# Side-chain replacements in a minibinder for serine acetyltransferase

The target was serine acetyltransferase from Bacillota.

Target sequence: MIPYQADIGEGTIIGYQGIGVVIHKRCVIGRNCHIAQNVTMGGTSDLYEVPILGDNVSVGAGANIIGAVHVGNNVKIGAGAVVIRDIPNNCIAVGVPARIIKKE

Starting binder: SHKRRLGMVEFTSGGYEFRVYILDDEDYVFEVKDKNGKDRNILYNSKTGKLEDMSVDDDVPSIDLDINDPKVRKLLEDAIKKFFKIIQ

Backbone model:
Amino acid sequence: MIPYQADIGEGTIIGYQGIGVVIHKRCVIGRNCHIAQNVTMGGTSDLYEVPILGDNVSVGAGANIIGAVHVGNNVKIGAGAVVIRDIPNNCIAVGVPARIIKKE
Amino acid sequence: SHKRRLGMVEFTSGGYEFRVYILDDEDYVFEVKDKNGKDRNILYNSKTGKLEDMSVDDDVPSIDLDINDPKVRKLLEDAIKKFFKIIQ
Repeated sequence: MIPYQADIGEGTIIGYQGIGVVIHKRCVIGRNCHIAQNVTMGGTSDLYEVPILGDNVSVGAGANIIGAVHVGNNVKIGAGAVVIRDIPNNCIAVGVPARIIKKE
Repeated sequence: SHKRRLGMVEFTSGGYEFRVYILDDEDYVFEVKDKNGKDRNILYNSKTGKLEDMSVDDDVPSIDLDINDPKVRKLLEDAIKKFFKIIQ
């Protein structure tokens, strides 16, 4: 379910026509992102804020981005990752809970 | 043998434990645990064959698995082959 109210930037692709994708209506997704199947971008019951993604973000199949999370630009989120904290620009996030991996 | 979860595959190769995280159809993170329990994280691009040494935020990486060491490079090449046979 991808609500028309969500702010989704130009050039962003939601694969397989959004099968299994759940995006909260207040979410922001930047330009030229790729959202794979079975991705959830949602809030928590105690917080108004919902995920905000920058530009050039790749979100792997089955990943969950939950809560007041800001994902920077040029980020890759691995398949099945559970993102519950902010991710800086130019990083990779993998695992449950996701950890941040960067160039040395 | 191997273990598989959504987005991650675990296996042993060359006597080392590997975890491989799938980013997309080109990029994979190979995490290998050294004999002291420390991890080395390597980004592999399947289109170019490029290997890049990576760090985990707030973590001290393994010092024993130097990607410039020919023995370590062979270890990684063998692990890459095993991984792609697993997910075939």

All structures and outcomes here were computed predictions, and none was measured in a laboratory.

## Step 1. Positions 52 and 57

The binder was altered by E to M at position 52, on strand 6, and D to I at loop position 57. E52 had grazed target K103, while D57 had made a backbone hydrogen bond with target I100 and a salt bridge with K102. The predicted grip stayed about the same, and the starting design remained the baseline.

M52 rested against target K103, and I57 kept the backbone bond while lying along K102. Nonpolar contact may have compensated for the lost charge pair.

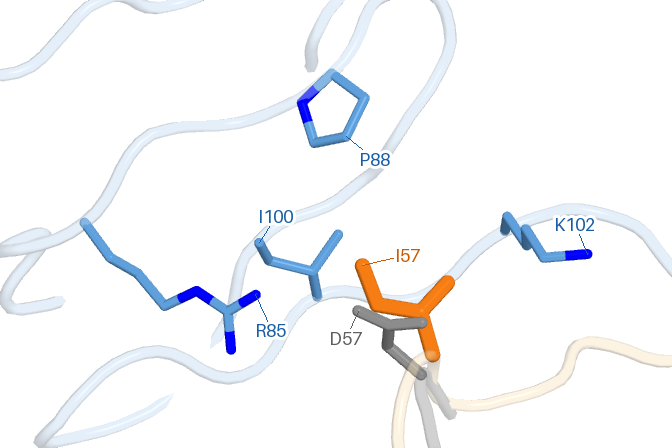
D to I at position 57, with the old side chain gray, the new one orange, and target R85, P88, I100 and K102 blue. In every panel, a dashed line is a polar contact in that particular model; the text counts only contacts that most of the models share.

## Step 2. Positions 52, 56 and 57

This step combined E to D at position 52, V to L at position 56 and D to W at position 57. The old residues had lain along the target stretch from R99 to K103. When these replacements were introduced, the modelled complex was essentially no different, and they were dropped.

D52 formed a salt bridge with target K103, and L56 still touched R99. W57 reached target P88 and C91 but gave up the K102 salt bridge. Its broader contact brought no net gain in this combination.

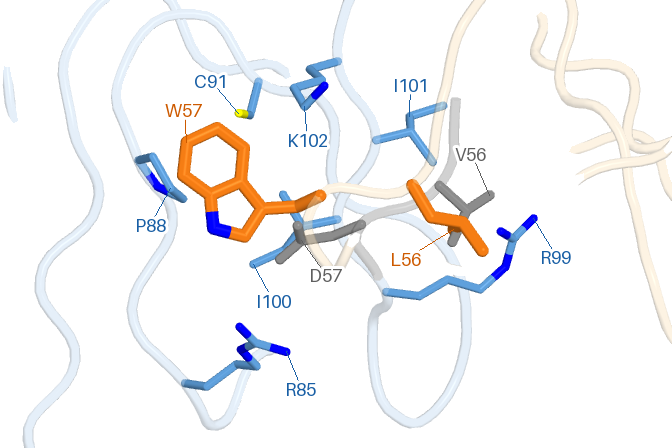
D to W at position 57 and V to L at position 56, near target P88, C91, R99, I100 and K102.

## Step 3. Positions 40 and 53

The replacements were R to Y at position 40, on strand 5, and D to Y at position 53, on strand 6. R40 had lacked a steady partner, and D53 had sat near the similarly charged target E104. When the pair was introduced into the baseline, predicted binding declined, so neither was kept.

Y40 found no partner either, and Y53 only brushed target E104. Removing a repulsion should have helped, and the contacts did not explain the decline.

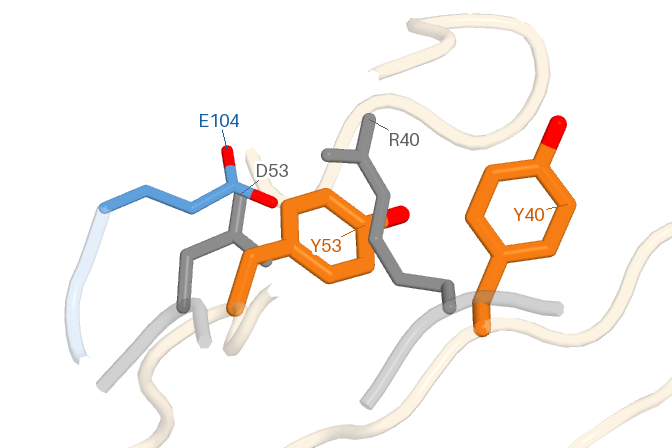
D to Y at position 53 and R to Y at position 40, with target E104.

## Step 4. Positions 6, 31 and 57

This variant carried L to R at loop position 6, E to M at position 31 on strand 4, and D to K at position 57. L6 had covered target G80, while E31 and D57 had paired with target R99 and K102. The computed interaction lost a great deal of strength against the baseline, which stood.

R6 and M31 made only glancing contacts, K57 left the interface, and binder S55 lost its backbone bond to target K102. Adding positive charge opposite a basic surface probably disturbed the strand pairing, although losing the leucine could also have contributed.

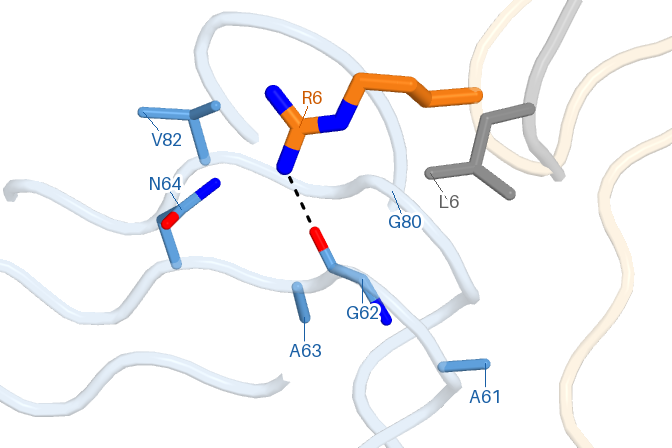
L to R at position 6, near target G62, N64, G80 and V82.

## Step 5. Positions 53 and 57

Next came D to N at position 53, beside target E104, and D to E at position 57, which had engaged target I100 and K102. In this variant, the binder's predicted hold was stronger, and it became the baseline.

N53 settled against target E104. E57 kept the backbone bond to I100 and, along with binder D58, formed a salt bridge to target R85. Relief of repulsion and the longer reach of glutamate were both plausible causes.

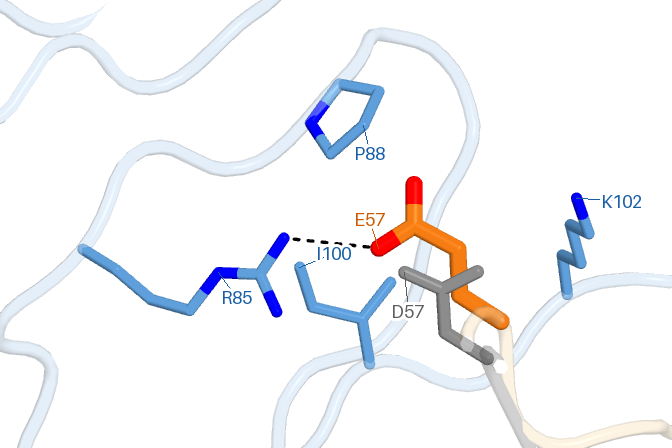
D to E at position 57, with target R85, P88, I100 and K102.

## Step 6. Positions 41, 53 and 54

The replacements were N to F at position 41, N to Y at position 53 and M to E at position 54. On strand 5, N41 had hydrogen-bonded to target R99. On strand 6, N53 had touched target E104, and M54 had lain across I101, K102 and K103. In terms of predicted binding, the variant was impaired, and it was set aside.

F41 leaned on target R99 and I101, Y53 hardly reached E104, and E54 added a hydrogen bond to the K103 backbone. That bond may not have repaid the cost of putting a charge where methionine had fitted.

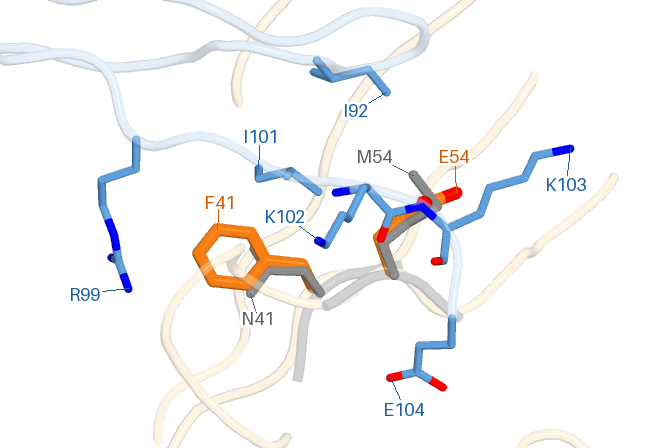
M to E at position 54 and N to F at position 41, with target R99, I101, K102 and K103.

## Step 7. Positions 23 and 61

The binder's loops were altered by L to D at position 23 and P to R at position 61. L23 had nestled against target K76 and I92, whereas P61 had made no lasting contact. The predicted grip was thereby greatly loosened, and the baseline stayed.

The variant could not be placed reliably on the target, so its contacts were unknown. Losing nonpolar contact with target I92 was a likely cause, though removing the proline might also have mattered.

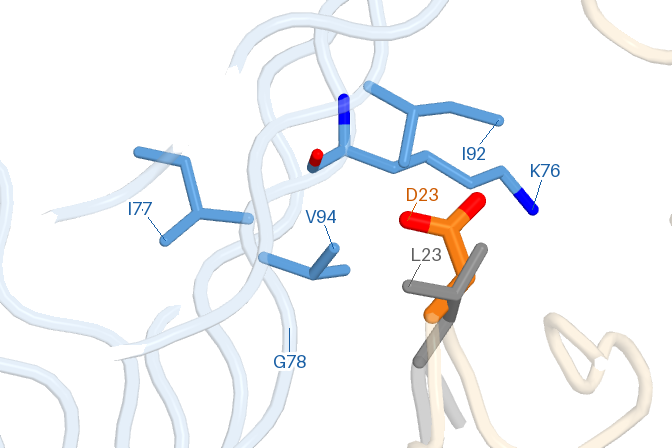
L to D at position 23, overlaid on the earlier design's pose, near target K76, I92 and V94.

## Step 8. Positions 23 and 40

This step paired L to F at position 23, facing target K76 and I92, with R to P at position 40. In the current baseline, R40 had formed a salt bridge with target E104. When both were introduced, the modelled complex was weaker, and neither was retained.

F23 spread onto target I77, G78 and V94, while P40 made no steady contact. Proline lacks a backbone NH and often distorts strands, so it may have masked any benefit from the ring.

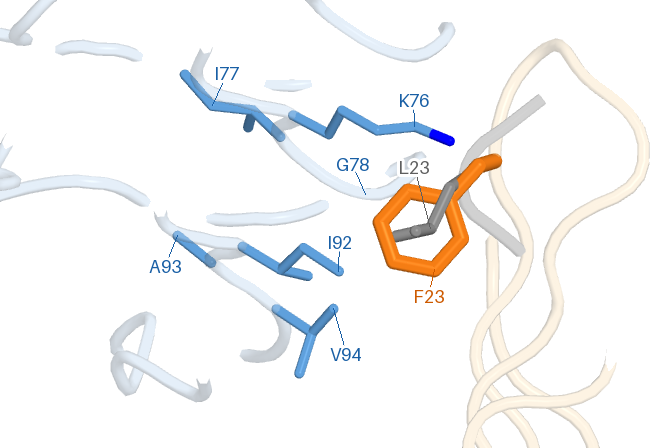
L to F at position 23, with target K76, I77, G78, I92 and V94.

## Step 9. Positions 55 and 56

Strand 6 received S to V at position 55 and V to A at position 56. S55 had shared a backbone bond with target K102, and V56 had skimmed target R99, I100 and I101. When these entered the baseline, predicted binding improved, and both were carried forward.

V55 preserved the backbone bond and added packing against target K102, while A56 remained peripheral. Valine favors strands and suits the hydrocarbon stem of lysine, which could explain the gain, but its effect was not isolated.

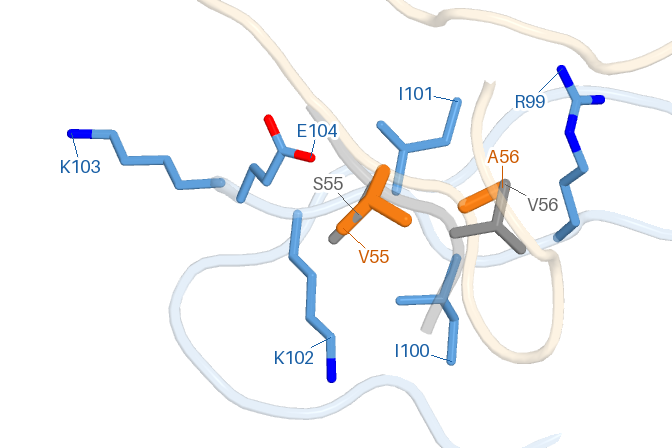
S to V at position 55 and V to A at position 56, alongside target R99 through E104.

## Step 10. Positions 21 and 57

The replacements were Y to S at position 21, on strand 3, and E to R at position 57. Y21 had touched target V94 and hydrogen-bonded to R99, and E57 had paired with target R85. The computed interaction lost strength against the baseline, which was kept.

S21 still met target V94 but no longer reached R99. R57 retained the backbone bond to target I100 without the salt bridge. Either the missing ring or the reversed charge could have been responsible.

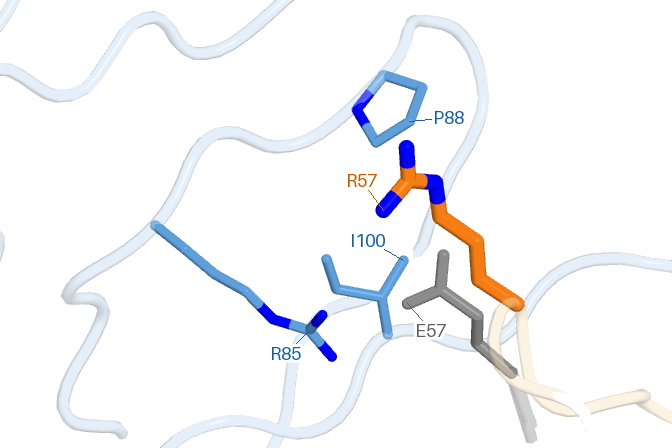
E to R at position 57, with target R85, P88 and I100.

## Step 11. Positions 27, 39 and 41

Strands 4 and 5 received D to E at position 27, D to E at position 39 and N to W at position 41. D27 had paired with target K76, D39 had lacked a stable partner, and N41 had touched target I101. In this variant, the predicted hold was stronger, making it the new baseline.

E27 maintained the bridge to target K76, although binder D24 lost its own. E39 reached target R99, and W41 covered V94, R99 and I101. The longer acid and the broad ring probably suited this patch, where an arginine bordered nonpolar side chains.

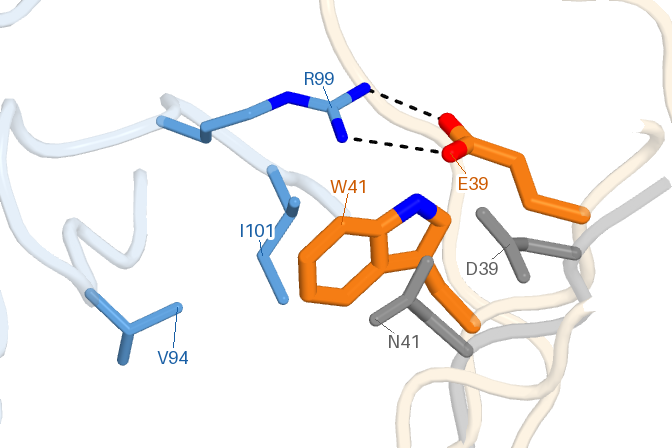
N to W at position 41 and D to E at position 39, with target V94, R99 and I101.

## Step 12. Positions 23 and 40

Here L to I at position 23 accompanied R to I at position 40. L23 had contacted target I92, and R40 had paired with target E104. As for predicted binding, the variant was roughly unchanged, and the baseline remained.

I23 lay against target K76 instead, and I40 had no regular partner. The E104 salt bridge thus seemed dispensable, suggesting that the decline in step 8 had another source.

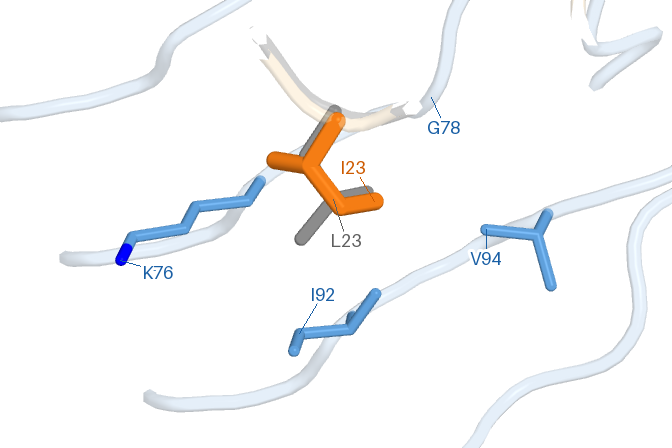
L to I at position 23, with target K76, G78, I92 and V94.

## Step 13. Positions 27 and 53

The binder was altered by E to R at position 27 and N to I at position 53. E27 had bridged to target K76, and N53 had adjoined target E104. The modelled grip was thereby loosened, and the variant was discarded.

I53 still touched target E104, but R27 placed a positive charge beside target K76. Turning attraction into repulsion was the simplest explanation.

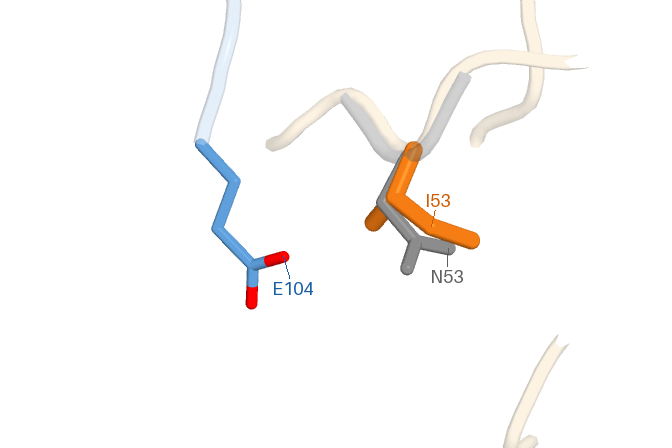
N to I at position 53, with target E104.

## Step 14. Positions 29 and 57

This step joined V to W at position 29, on strand 4, with E to M at position 57. The old residues had rested on target I101 and I100, respectively. When both were introduced, the predicted complex was far weaker, so the baseline stood.

W29 extended to target I92, and M57 to P88 and K102. However, binder I22 lost its backbone bond to target A79, and binder Y21 and L43 parted from target G95 and I92. Since large nonpolar residues had been tolerated at position 57 earlier, W29 may have wedged the surfaces apart.

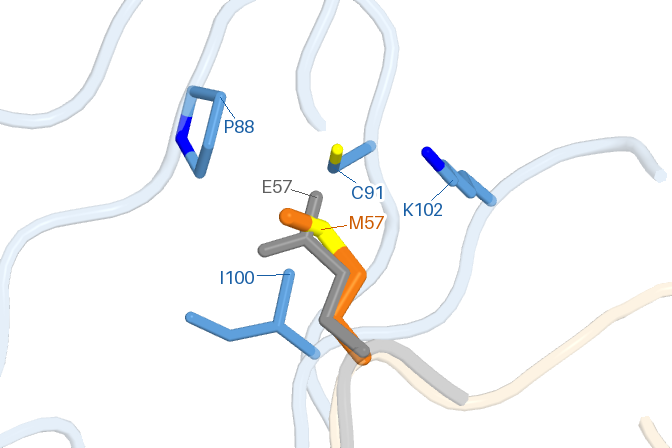
E to M at position 57, with target P88, C91, I100 and K102.

## Step 15. Positions 31, 56 and 58

The replacements were E to L at position 31, A to S at position 56 and D to E at loop position 58. E31 and D58 had formed salt bridges with target R99, which A56 had only grazed. When these were introduced into the baseline, predicted binding held about steady, and none was adopted.

L31 and S56 touched the target lightly, while E58 kept the bridge to R99. Binder E39 and E58 probably made the acid at position 31 expendable.

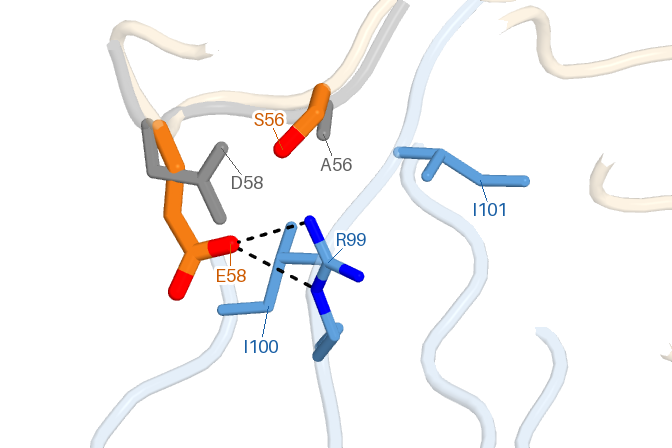
A to S at position 56 and D to E at position 58, with target R99, I100 and I101.

## Step 16. Positions 53 and 54

This variant carried N to Y at position 53 and M to E at position 54. N53 had contacted target E104, and M54 had lain along target K102 and K103. The computed interaction lost much of the baseline's strength, and the pair was rejected.

Y53 still met target E104, while E54 added contact with I101 and a hydrogen bond to the K103 backbone. These contacts did not explain the drop. Partial burial of a charge was one possibility, but Y53 had also appeared in the declines of steps 3 and 6.

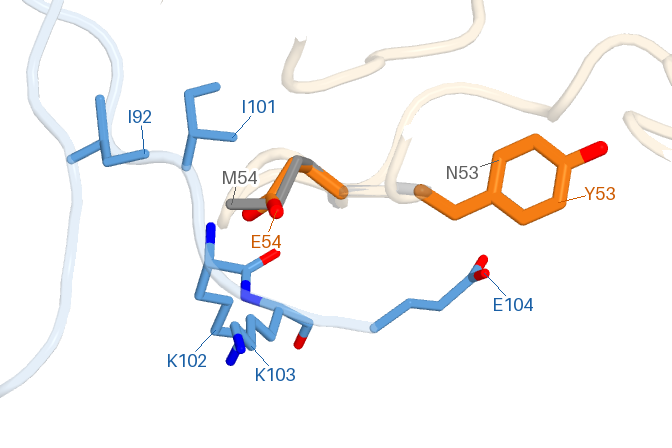
M to E at position 54 and N to Y at position 53, with target I92 and I101 through E104.

## The best design and what the predictions favored

The best design came from step 11 and combined the replacements of steps 5, 9 and 11. It was predicted to bind far better than the starting design, with a confidently modelled interface.

Final binder: SHKRRLGMVEFTSGGYEFRVYILDDEEYVFEVKDKNGKERWILYNSKTGKLENMVAEDDVPSIDLDINDPKVRKLLEDAIKKFFKIIQ

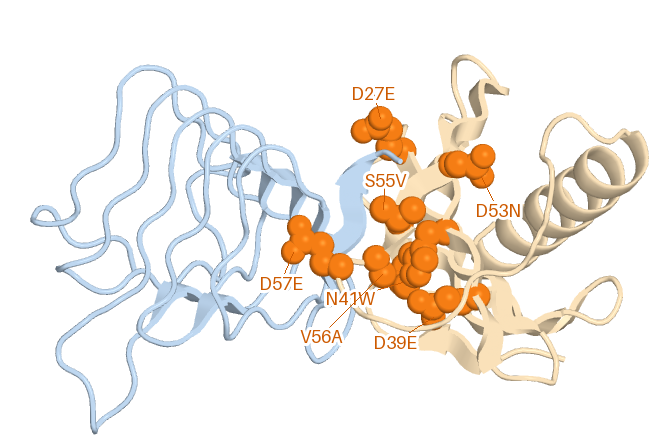
The final complex, with the target pale blue, the binder pale orange, and side chains that differ from the start as orange spheres.

The predictions favored a binder that kept backbone hydrogen bonds from positions 22, 55 and 57 to target A79, K102 and I100. Around these lay largely nonpolar side chains: L6 on target G62 and G80, Y21 on V94 and G95, L23 and L43 on I92, a compact V29 on I101, a broad W41 across V94, R99 and I101, and M54 and V55 along K102.

They also favored acids facing the target's basic residues, with binder E27 at K76 and binder E31, E39 and D58 around R99, although E31 appeared replaceable. The best design had a small neutral asparagine at position 53 and glutamate at position 57, where isoleucine and tryptophan were also tolerated.

Because replacements always came in groups, the features to avoid were inferences. The predictions disfavored variants with positive charge at binder positions 6, 27 or 57, acids at 23 or 54, serine at 21, proline at 40, or large rings at 29 or 53.